# Reading an asparagine-rich patch: nanobody swaps against a PD-(D/E)XK nuclease superfamily protein

The surface this binder covers is mixed: a loop rich in asparagine, flanked by greasy helix and strand residues, with acidic side chains near its margins. The target is a PD-(D/E)XK nuclease superfamily protein from Halanaerobium, and the binder is a nanobody. Every structure and every effect on binding here is computed, by comparing how a prediction model rates the interfaces; nothing is measured.

Target sequence: MTEAEMVKICYDKFKVNNNYKNIIREVPFLSRSIDMVLVTHKNEIVSIEFKLKNWKQAIKQALDHKNGADRAYICMPEPPTGFNKLFIEELKERGIGLIEFNPADDAINFIIEAEKNDNRWFPNINSLKDIVNRIANKKIFAI

Starting nanobody: QVQLQESGGGLVQPGGSLRLSCAASGTILSYSTTGWYRQAPGKERELVASIKPSGGTNYAESVEGRFTISRDNVKNTLYLQMNSLKPEDTAMYYCRDFMAFSWGQGTQVTVSS

The two are predicted to dock like this:
């Protein structure tokens, strides 16, 4: 399974879930690209970084997302030996959530809840919200 | 929005049976792991049983052989059949869709003579 395949499966499944009013892939933010953004009906911005194995890089990227997102998640398949204990400790310490992807049945499981990000830089929050809103409005007008 | 509505709890004697239901709307229960948790007074919430999209099930050791989880994909409803109930099974029971961290209000199960 490739990372791109995992992202596609998760996107399609999130699309039919009524928790989210918008789901946007490859969202530009602070000269980088967020793999996926979910927008809740309460207008919370939820970022997701996808990785197959490199959890240290995933945390680094999710910390960057926390500059603008209300909640930040990492989505990874569980390794055969289970998730690394240091990885789990770092997630909980930094308030980053975890979504487990199971490639055998394509199950998507939120297993660690992300904390609401209270120490965001205010201009970054507005920038990400503005970008997300522009993308959502373009889709409406493109029809 | 996703809504999970538990029902079917009540007061029952030891050795009795109950069937819990969790009706879901705004989500498709077969797209993720779903399950039942319970919380007894003074204890942490614990996973009792779960069912995968494939239909594979998992049970806590304390309930294996007595409880059966199932999912009706047409009704989009999760069930927990509880047989041979013991006083130790007394708890508030919650269903959960693993596509979210939201919980229902729960349904009380009380096993007492």
């Amino acid at each position: 399974m490739t990372e791109a395949e995992m992202v596609k499966i998760c996107y399609d499944k999130f699309k039919v879930n009524n928790n989210y009013k918008n789901i946007i892939r490859e969202v530009p933010f602070l000269s980088r690209s967020i793999d996926m953004v979910l927008v809740t009906h309460k207008n919370e911005i939820v970022s997701i970084e996808f990785k197959l194995k490199n959890w240290k890089q995933a945390i680094k990227q999710a910390l960057d997302h926390k500059n603008g997102a209300d909640r930040a998640y990492i989505c990874m398949p569980e390794p055969p030996t289970g998730f690394n204990k240091l990885f789990i400790e770092e997630l909980k310490e930094r308030g980053i959530g975890l979504i487990e992807f199971n490639p055998a049945d394509d199950a998507i499981n939120f297993i660690i809840e992300a904390e609401k990000n209270d120490n965001r830089w205010f201009p970054n929050i507005n920038s990400l919200k503005d970008i997300v809103n522009r993308i959502a409005n373009k889709k409406i007008f493109a029809i | 929005q996703v809504q999970l509505q538990e029902s079917g709890g009540g007061l029952v004697q030891p050795g009795g049976s109950l069937r819990l239901s969790c009706a879901a709307s705004g989500t498709i229960l077969s797209y993720s792991t779903t399950g039942w948790y319970r919380q007894a007074p003074g204890k942490e919430r614990e996973l009792v049983a779960s069912i995968k999209p494939s239909g594979g099930t998992n049970y806590a050791e304390s309930v294996e052989g007595r409880f059966t989880i199932s999912r009706d994909n047409v009704k989009n409803t999760l069930y927990l059949q509880m047989n041979s109930l013991k006083p130790e099974d007394t708890a508030m029971y919650y269903c959960r869709d693993f596509m979210a961290f939201s919980w229902g209000q729960g349904t009380q199960v009380t096993v007492s003579s």

In the starting model, the nanobody's CDR1 lies over target residues Val16, Asn17 and Asn18. Its CDR3 reaches the target's strand residues Ile108, Asn109 and Phe110, and CDR2 touches Asp105 and Ala107 through Pro53. Each variant below is built on the working design, meaning the best design so far.

## Ile28→Asn/Met99→Ser/Phe101→Ile

Is Ile28→Asn/Met99→Ser/Phe101→Ile, one swap in CDR1 and two in CDR3, tolerated without loss of affinity? Yes, and predicted affinity even improves, so the variant becomes the working design. Ile28 packs on the target's Val16; Asn28 instead makes a backbone hydrogen bond to Asn17. Met99 packs on a group that includes Phe14 and Ile108, while Ser99 keeps only Ile108 and adds a backbone hydrogen bond to Tyr20. Ile101 trades Phe101's contacts with Ile111, Ile112 and Glu113 for Tyr20, Val46 and Tyr73, keeping Phe110. Polar residues facing the asparagine loop and a greasy one among greasy neighbors plausibly help, but the three swaps cannot be separated.

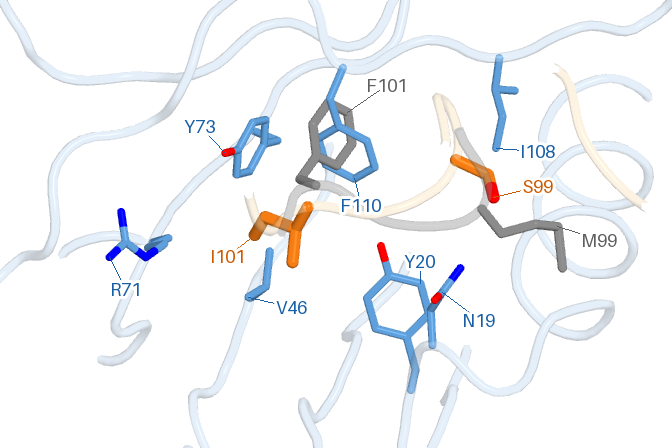
Phe101→Ile and Met99→Ser, with the old side chains gray, the new ones orange and target residues including Tyr20, Val46, Tyr73, Ile108 and Phe110 blue. In every panel, a dashed line is a polar contact in that particular model; the text counts only contacts that most of the models share.

## Asn28→Lys/Ser32→Gly/Ile101→Val

Is binding lost with Asn28→Lys/Ser32→Gly/Ile101→Val? Yes, binding is predicted to decline severely, and the working design stays as it is. Before the change, the binder's Asn28 and Ser32 both hydrogen-bond to Asn17 from CDR1, and Ile101 fills the greasy spot by Tyr20, Val46, Tyr73 and Phe110. The model finds no reliable placement for the variant, so its new contacts cannot be read. Glycine has no side chain to replace serine's hydrogen bond, which may contribute, but the blame cannot be divided.

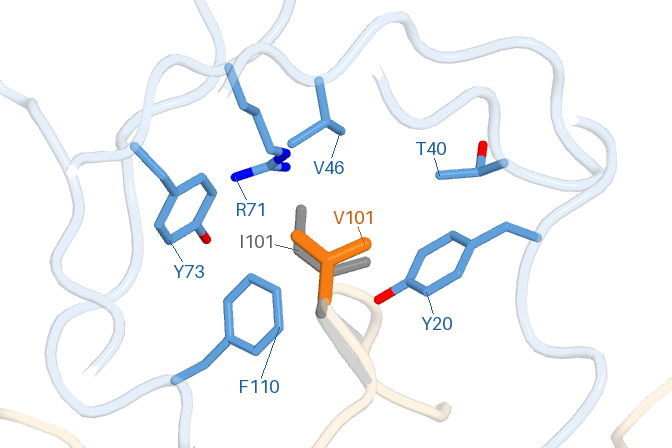
Ile101→Val beside target residues Tyr20, Val46, Tyr73 and Phe110.

## Tyr31→Arg/Phe98→Met

Is Tyr31→Arg/Phe98→Met expected to be affinity-enhancing or affinity-reducing? It is expected to be enhancing, by a large margin, and it becomes the working design. Oddly, the swapped residues keep their contacts: Arg31 in CDR1 packs on the target's Val16 and Asn17 as Tyr31 does, and Met98 in CDR3 still packs on Asn109 and shares a backbone hydrogen bond with Phe110. The differences lie nearby. The binder's Arg96 now forms a salt bridge with Glu113, where Trp103 also packs, while Arg45 gives up its own salt bridge to that residue. These shifts hardly explain so large a gain.

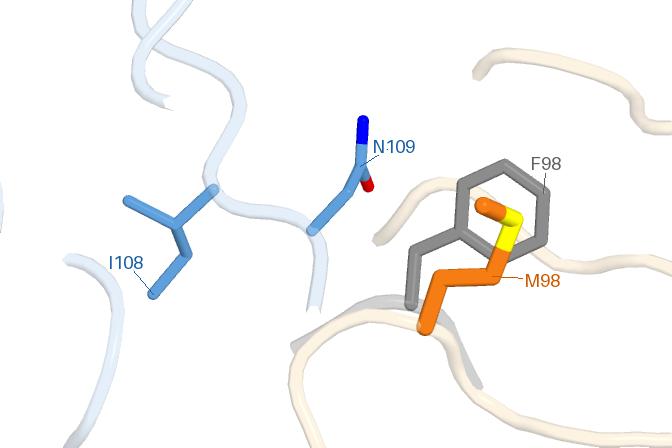
Phe98→Met beside target residues Ile108 and Asn109.

## Thr27→Tyr/Asp97→His

Is the Thr27→Tyr/Asp97→His variant worse at binding the target than the working design? Yes, it is predicted to be far worse, and it is set aside. Thr27, in CDR1, hydrogen-bonds to Asn17 and packs on it; Asp97, in CDR3, hydrogen-bonds to Asn17 and Asn19. Both swaps therefore disturb residues that hold the asparagine loop. With the variant, the model reaches no trustworthy pose. Tyrosine is much bulkier than threonine, and histidine lacks aspartate's negative charge, so either could upset this region; the result does not say which does.

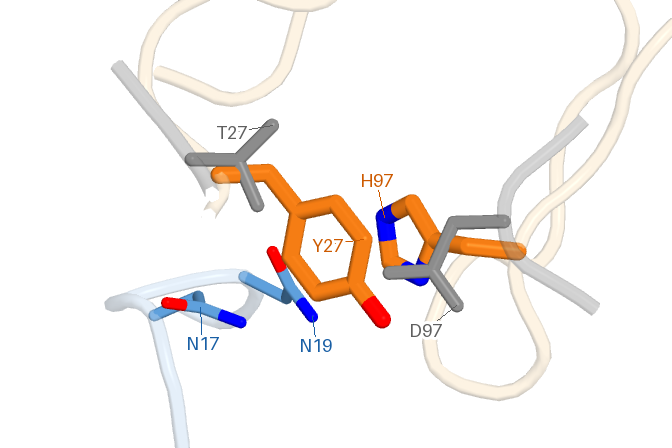
Thr27→Tyr and Asp97→His beside target residues Asn17 and Asn19.

## Gly26→Gln/Thr33→Asn

Claim: the Gly26→Gln/Thr33→Asn variant is a better binder than the working design. Agree or disagree? Agree; it is predicted to bind better, and it becomes the working design. Both residues sit in CDR1. Gln26 only grazes the target's Asn17 and Asn18, just as Gly26 does. Asn33 does more: Thr33 merely brushes Ala107 and Asn109, whereas Asn33 hydrogen-bonds to Asn109. The binder's Arg31 also gains a hydrogen bond to the backbone of Val16. The polar amide of Asn33, facing another amide, is a likely contributor, though the two swaps arrive together.

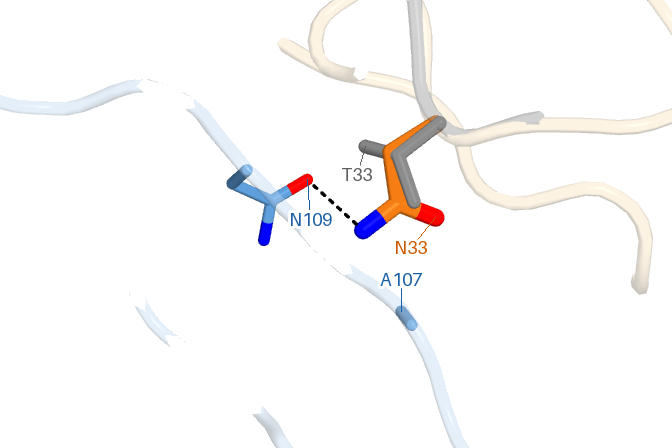
Thr33→Asn beside target residues Ala107 and Asn109.

## Arg31→Pro/Lys52→Pro

Is Arg31→Pro/Lys52→Pro tolerated without loss of affinity? No, a large loss of affinity is predicted, and the working design stands. Arg31 hydrogen-bonds to the backbone of Val16 and packs on Val16 and Asn17; Pro31 only skims them. In CDR2, Lys52 has just a light touch on Asp105, and Pro52 has no lasting contact at all. The binder's Val2 and Thr27 also let go of Asn18 and Asn17. Proline has neither arginine's reach nor its charge, which probably matters more at position 31, where more contact is at stake.

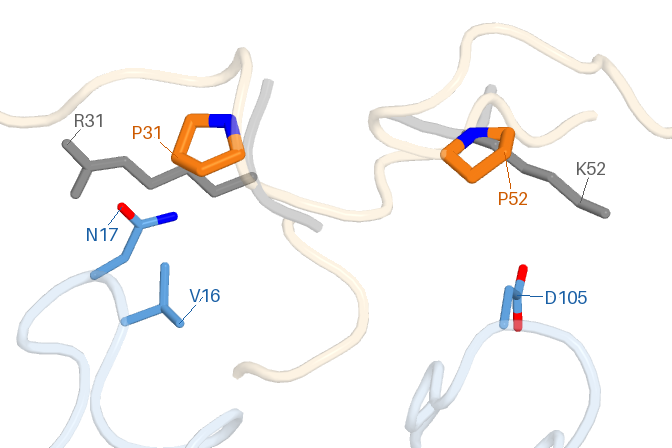
Arg31→Pro and Lys52→Pro beside target residues Val16, Asn17 and Asp105.

## Asn28→Ser/Arg96→Ser/Asp97→Gly

Is binding lost with Asn28→Ser/Arg96→Ser/Asp97→Gly? Yes, binding is predicted to fall steeply, so this variant is dropped. In the working design, Asn28 holds Asn17 through its backbone, Arg96 forms a salt bridge with Glu113, and Asp97 hydrogen-bonds to Asn17 and Asn19. The variant has no dependable modelled pose, so one can only reason from what is removed. Serine has no charge to pair with Glu113, and glycine has no side chain to reach the asparagines. Those two CDR3 losses are a plausible cause, though not a proven one.

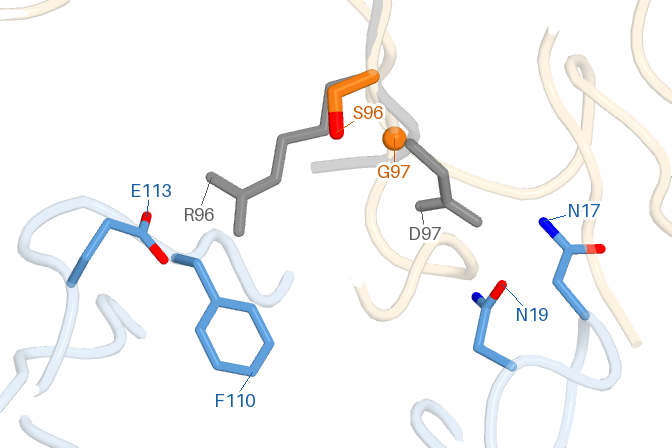
Arg96→Ser and Asp97→Gly, with the variant laid onto the earlier design's pose, beside target residues Asn17, Asn19 and Glu113.

## Ser99→Ile/Ala100→His/Ile101→Val

Is Ser99→Ile/Ala100→His/Ile101→Val, three neighboring swaps in CDR3, expected to be affinity-enhancing or affinity-reducing? It is expected to be strongly reducing, and the working design is kept. Ser99 and Ile101 each make a backbone hydrogen bond to the target's Tyr20; Ser99 also packs on Ile108, Ala100 on Asn19, and Ile101 on the greasy group around Tyr73. The model cannot place the variant with confidence. Histidine is far larger than alanine and may crowd this close-fitting stretch, but all three residues change at once.

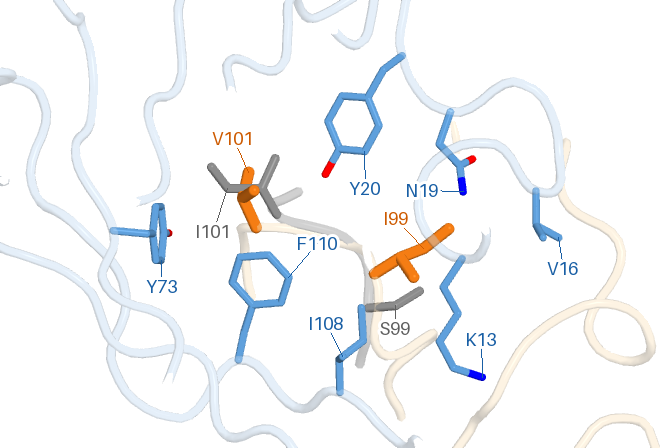
Ile101→Val and Ser99→Ile beside target residues including Tyr20, Tyr73, Ile108 and Phe110.

## Gln26→Arg/Asn28→Ser

Is the Gln26→Arg/Asn28→Ser variant worse at binding the target than the working design? No, the two are predicted to be equivalent, and with no gain the working design is retained. Arg26 grazes Asn17 and Asn18 exactly as Gln26 does. Ser28 keeps the hydrogen bond to Asn17, presumably because the binder's backbone makes it, not the side chain. This also casts light on the earlier failure that included Asn28→Ser: that swap is unlikely to be its main cause.

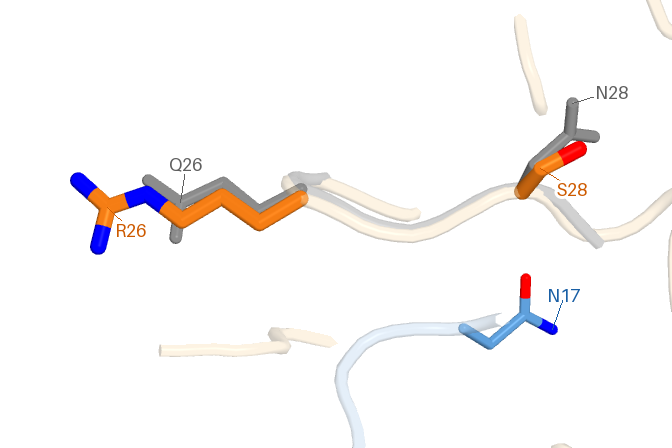
Gln26→Arg and Asn28→Ser beside target residue Asn17.

## Arg31→Tyr/Ser32→Glu/Ile101→Arg

Claim: the Arg31→Tyr/Ser32→Glu/Ile101→Arg variant is a better binder than the working design. Agree or disagree? Disagree; it is predicted to bind far worse, and it is not carried forward. Two CDR1 contacts are put at risk, Arg31 with Val16 and Asn17, and Ser32 with Asn17, along with Ile101's packing in CDR3 against Tyr20, Val46, Tyr73 and Phe110. No credible pose emerges to show what replaces them. A charged arginine is a poor match for that largely greasy setting, a likely but unisolated part of the problem.

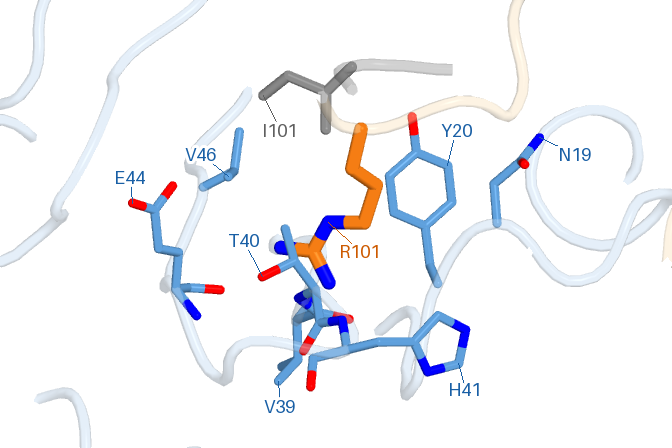
Ile101→Arg, with the variant laid onto the earlier design's pose, beside target residues including Tyr20, Val39 and Val46.

## Arg31→Gln/Ala100→Val

Is Arg31→Gln/Ala100→Val tolerated without loss of affinity? No, affinity is predicted to drop sharply, and the working design remains. Gln31 holds no stable contact, so the hydrogen bond to the backbone of Val16 and the packing on Val16 and Asn17 disappear. Val100, in CDR3, only lightly meets Asn19, Tyr20 and Phe110, where Ala100 packs on Asn19. New backbone hydrogen bonds from the binder's Gln1 and Val2 do not make up for this, as Thr27 and Asn28 lose theirs to Asn17. Glutamine is shorter than arginine and uncharged, which may be why it fails to hold on.

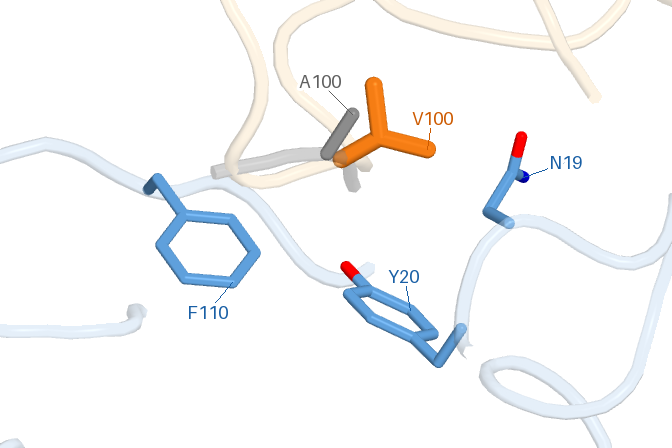
Ala100→Val beside target residues Asn19, Tyr20 and Phe110.

## Asn28→Leu/Arg31→Met

Is binding lost with Asn28→Leu/Arg31→Met? Yes, binding is predicted to decline, plainly but not drastically, and the working design holds. Leu28 keeps the backbone hydrogen bond to Asn17 and even packs on that residue. Met31 still packs on Val16 but loses Asn17 and the hydrogen bond to Val16's backbone. Methionine's side chain is greasy and uncharged, so it is a weak substitute for arginine's hydrogen bond; that makes position 31 the likelier source of the loss.

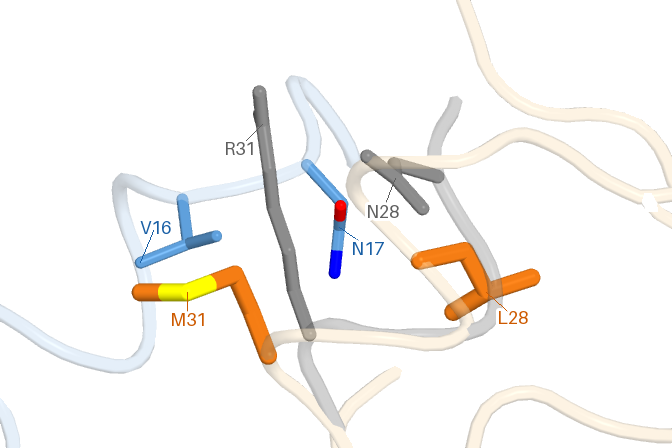
Arg31→Met and Asn28→Leu beside target residues Val16 and Asn17.

## Asn28→Asp/Arg31→Phe/Arg96→Phe

Is Asn28→Asp/Arg31→Phe/Arg96→Phe expected to be affinity-enhancing or affinity-reducing? It is expected to be heavily reducing, and the working design is unchanged. Two arginines go at once: Arg31, which holds Val16 and Asn17, and Arg96, which pairs with Glu113. The model offers no firm pose for the variant. Phenylalanine carries no charge, so it cannot form the salt bridge to Glu113, a probable part of the loss alongside whatever the other swaps do.

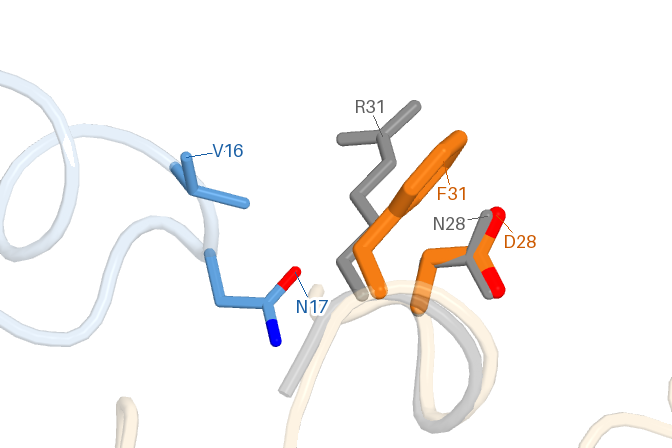
Arg31→Phe and Asn28→Asp, with the variant laid onto the earlier design's pose, beside target residues Val16 and Asn17.

## Thr27→Met/Ser32→Glu

Is the Thr27→Met/Ser32→Glu variant worse at binding the target than the working design? Yes, it is predicted to be much worse, and it goes no further. Thr27 and Ser32 both hydrogen-bond to Asn17 in CDR1; Met27 and Glu32 scarcely reach it. The disturbance spreads, as Asn28 loses its backbone hydrogen bond to Asn17 and Arg31 its hold on Val16. Methionine lacks threonine's hydroxyl, which fits the loss at position 27, while glutamate's extra size and charge may not suit the spot serine fills.

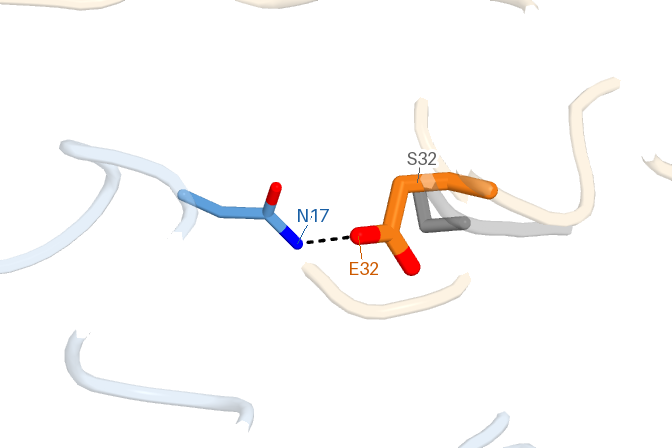
Ser32→Glu beside target residue Asn17.

## Ser99→Phe/Ala100→Ser

Claim: the Ser99→Phe/Ala100→Ser variant is a better binder than the working design. Agree or disagree? Disagree; it is predicted to bind far worse, and the working design is kept. Locally the CDR3 contacts look richer: Phe99 keeps the backbone hydrogen bond to Tyr20 and packs on Lys13, Val16 and Ile108, while Ser100 still packs on Asn19. Yet in CDR1, Thr27 and Arg31 lose their hydrogen bonds to the backbones of Asn17 and Val16. The bulky ring may push CDR1 aside, but the contacts alone do not account for so large a drop.

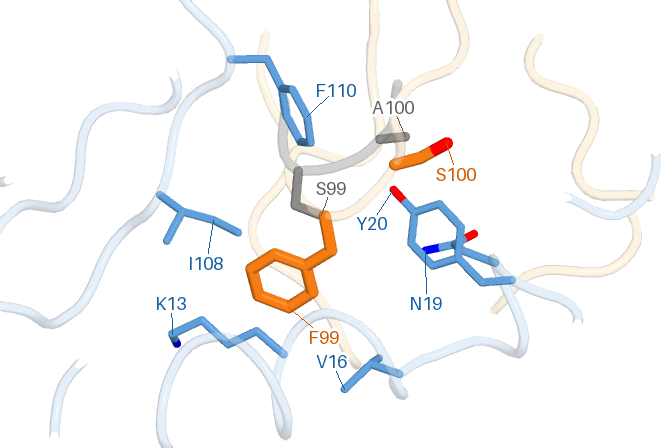
Ser99→Phe and Ala100→Ser beside target residues including Lys13, Val16, Asn19 and Ile108.

## Arg31→Leu/Ser99→Gln/Ala100→Pro

Is Arg31→Leu/Ser99→Gln/Ala100→Pro tolerated without loss of affinity? No, a severe loss is predicted, and the working design is again left in place. Arg31's contacts with Val16 and Asn17, Ser99's with Tyr20 and Ile108, and Ala100's with Asn19 are all exposed to change, and the model gives no secure pose to replace them. Proline restricts the backbone, which could disrupt a stretch of CDR3 that binds partly through its backbone. The three swaps remain entangled.

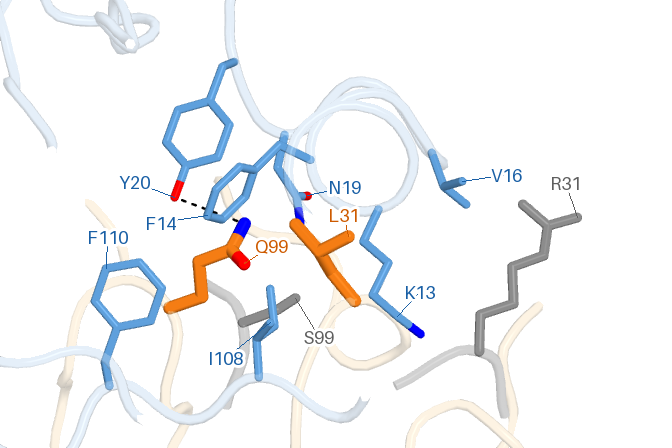
Ser99→Gln and Arg31→Leu beside target residues including Val16, Asn19, Tyr20 and Ile108.

## What this target wants from a binder

The best design overall is the one that gains Gly26→Gln/Thr33→Asn on top of the two earlier improvements. It is predicted to bind far better than the starting nanobody.

Final nanobody: QVQLQESGGGLVQPGGSLRLSCAASQTNLSRSNTGWYRQAPGKERELVASIKPSGGTNYAESVEGRFTISRDNVKNTLYLQMNSLKPEDTAMYYCRDMSAISWGQGTQVTVSS

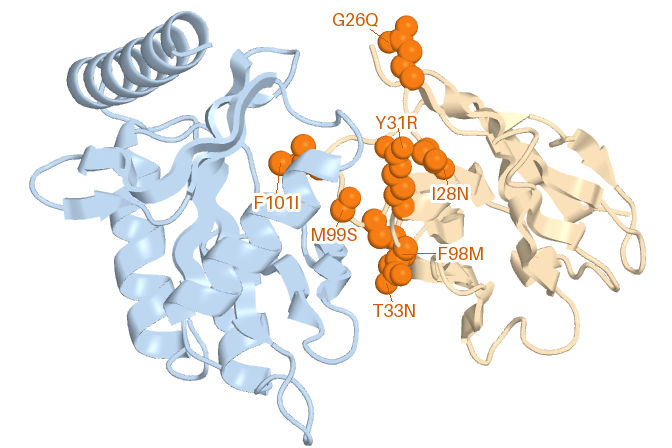
The whole final complex, with the target pale blue, the binder pale orange and the side chains that differ from the start as orange spheres.

The predictions favor small polar side chains in CDR1 against the asparagine loop. Thr27 and Ser32 both reach Asn17, and every variant that replaces either one fares far worse, always with other swaps alongside. Asn33 suits Asn109. Position 28 looks more forgiving, since its contact comes from the backbone and serine serves as well as asparagine. Position 26 barely meets the target and appears to accept glutamine or arginine.

Arginine is favored at 31, where it holds Val16 and Asn17; tyrosine, phenylalanine, leucine, methionine, glutamine and proline all appear in weaker variants. In CDR3, the predictions favor keeping Arg96 opposite Glu113 and Asp97 beside Asn17 and Asn19, as the variants that remove their charges fall far behind.

Further along CDR3, Ser99, Ala100 and Ile101 form a compact run against Asn19, Tyr20 and the greasy strand residues. The advice is to keep 99 and 100 small and 101 greasy, avoiding charge there. Even mild changes, such as valine at 101 or serine at 100, occur only in variants that do far worse, though never alone, so their own cost is unknown. A final caution concerns adding bulk for its own sake: Phe99 gains contacts, yet its variant is still predicted to lose badly.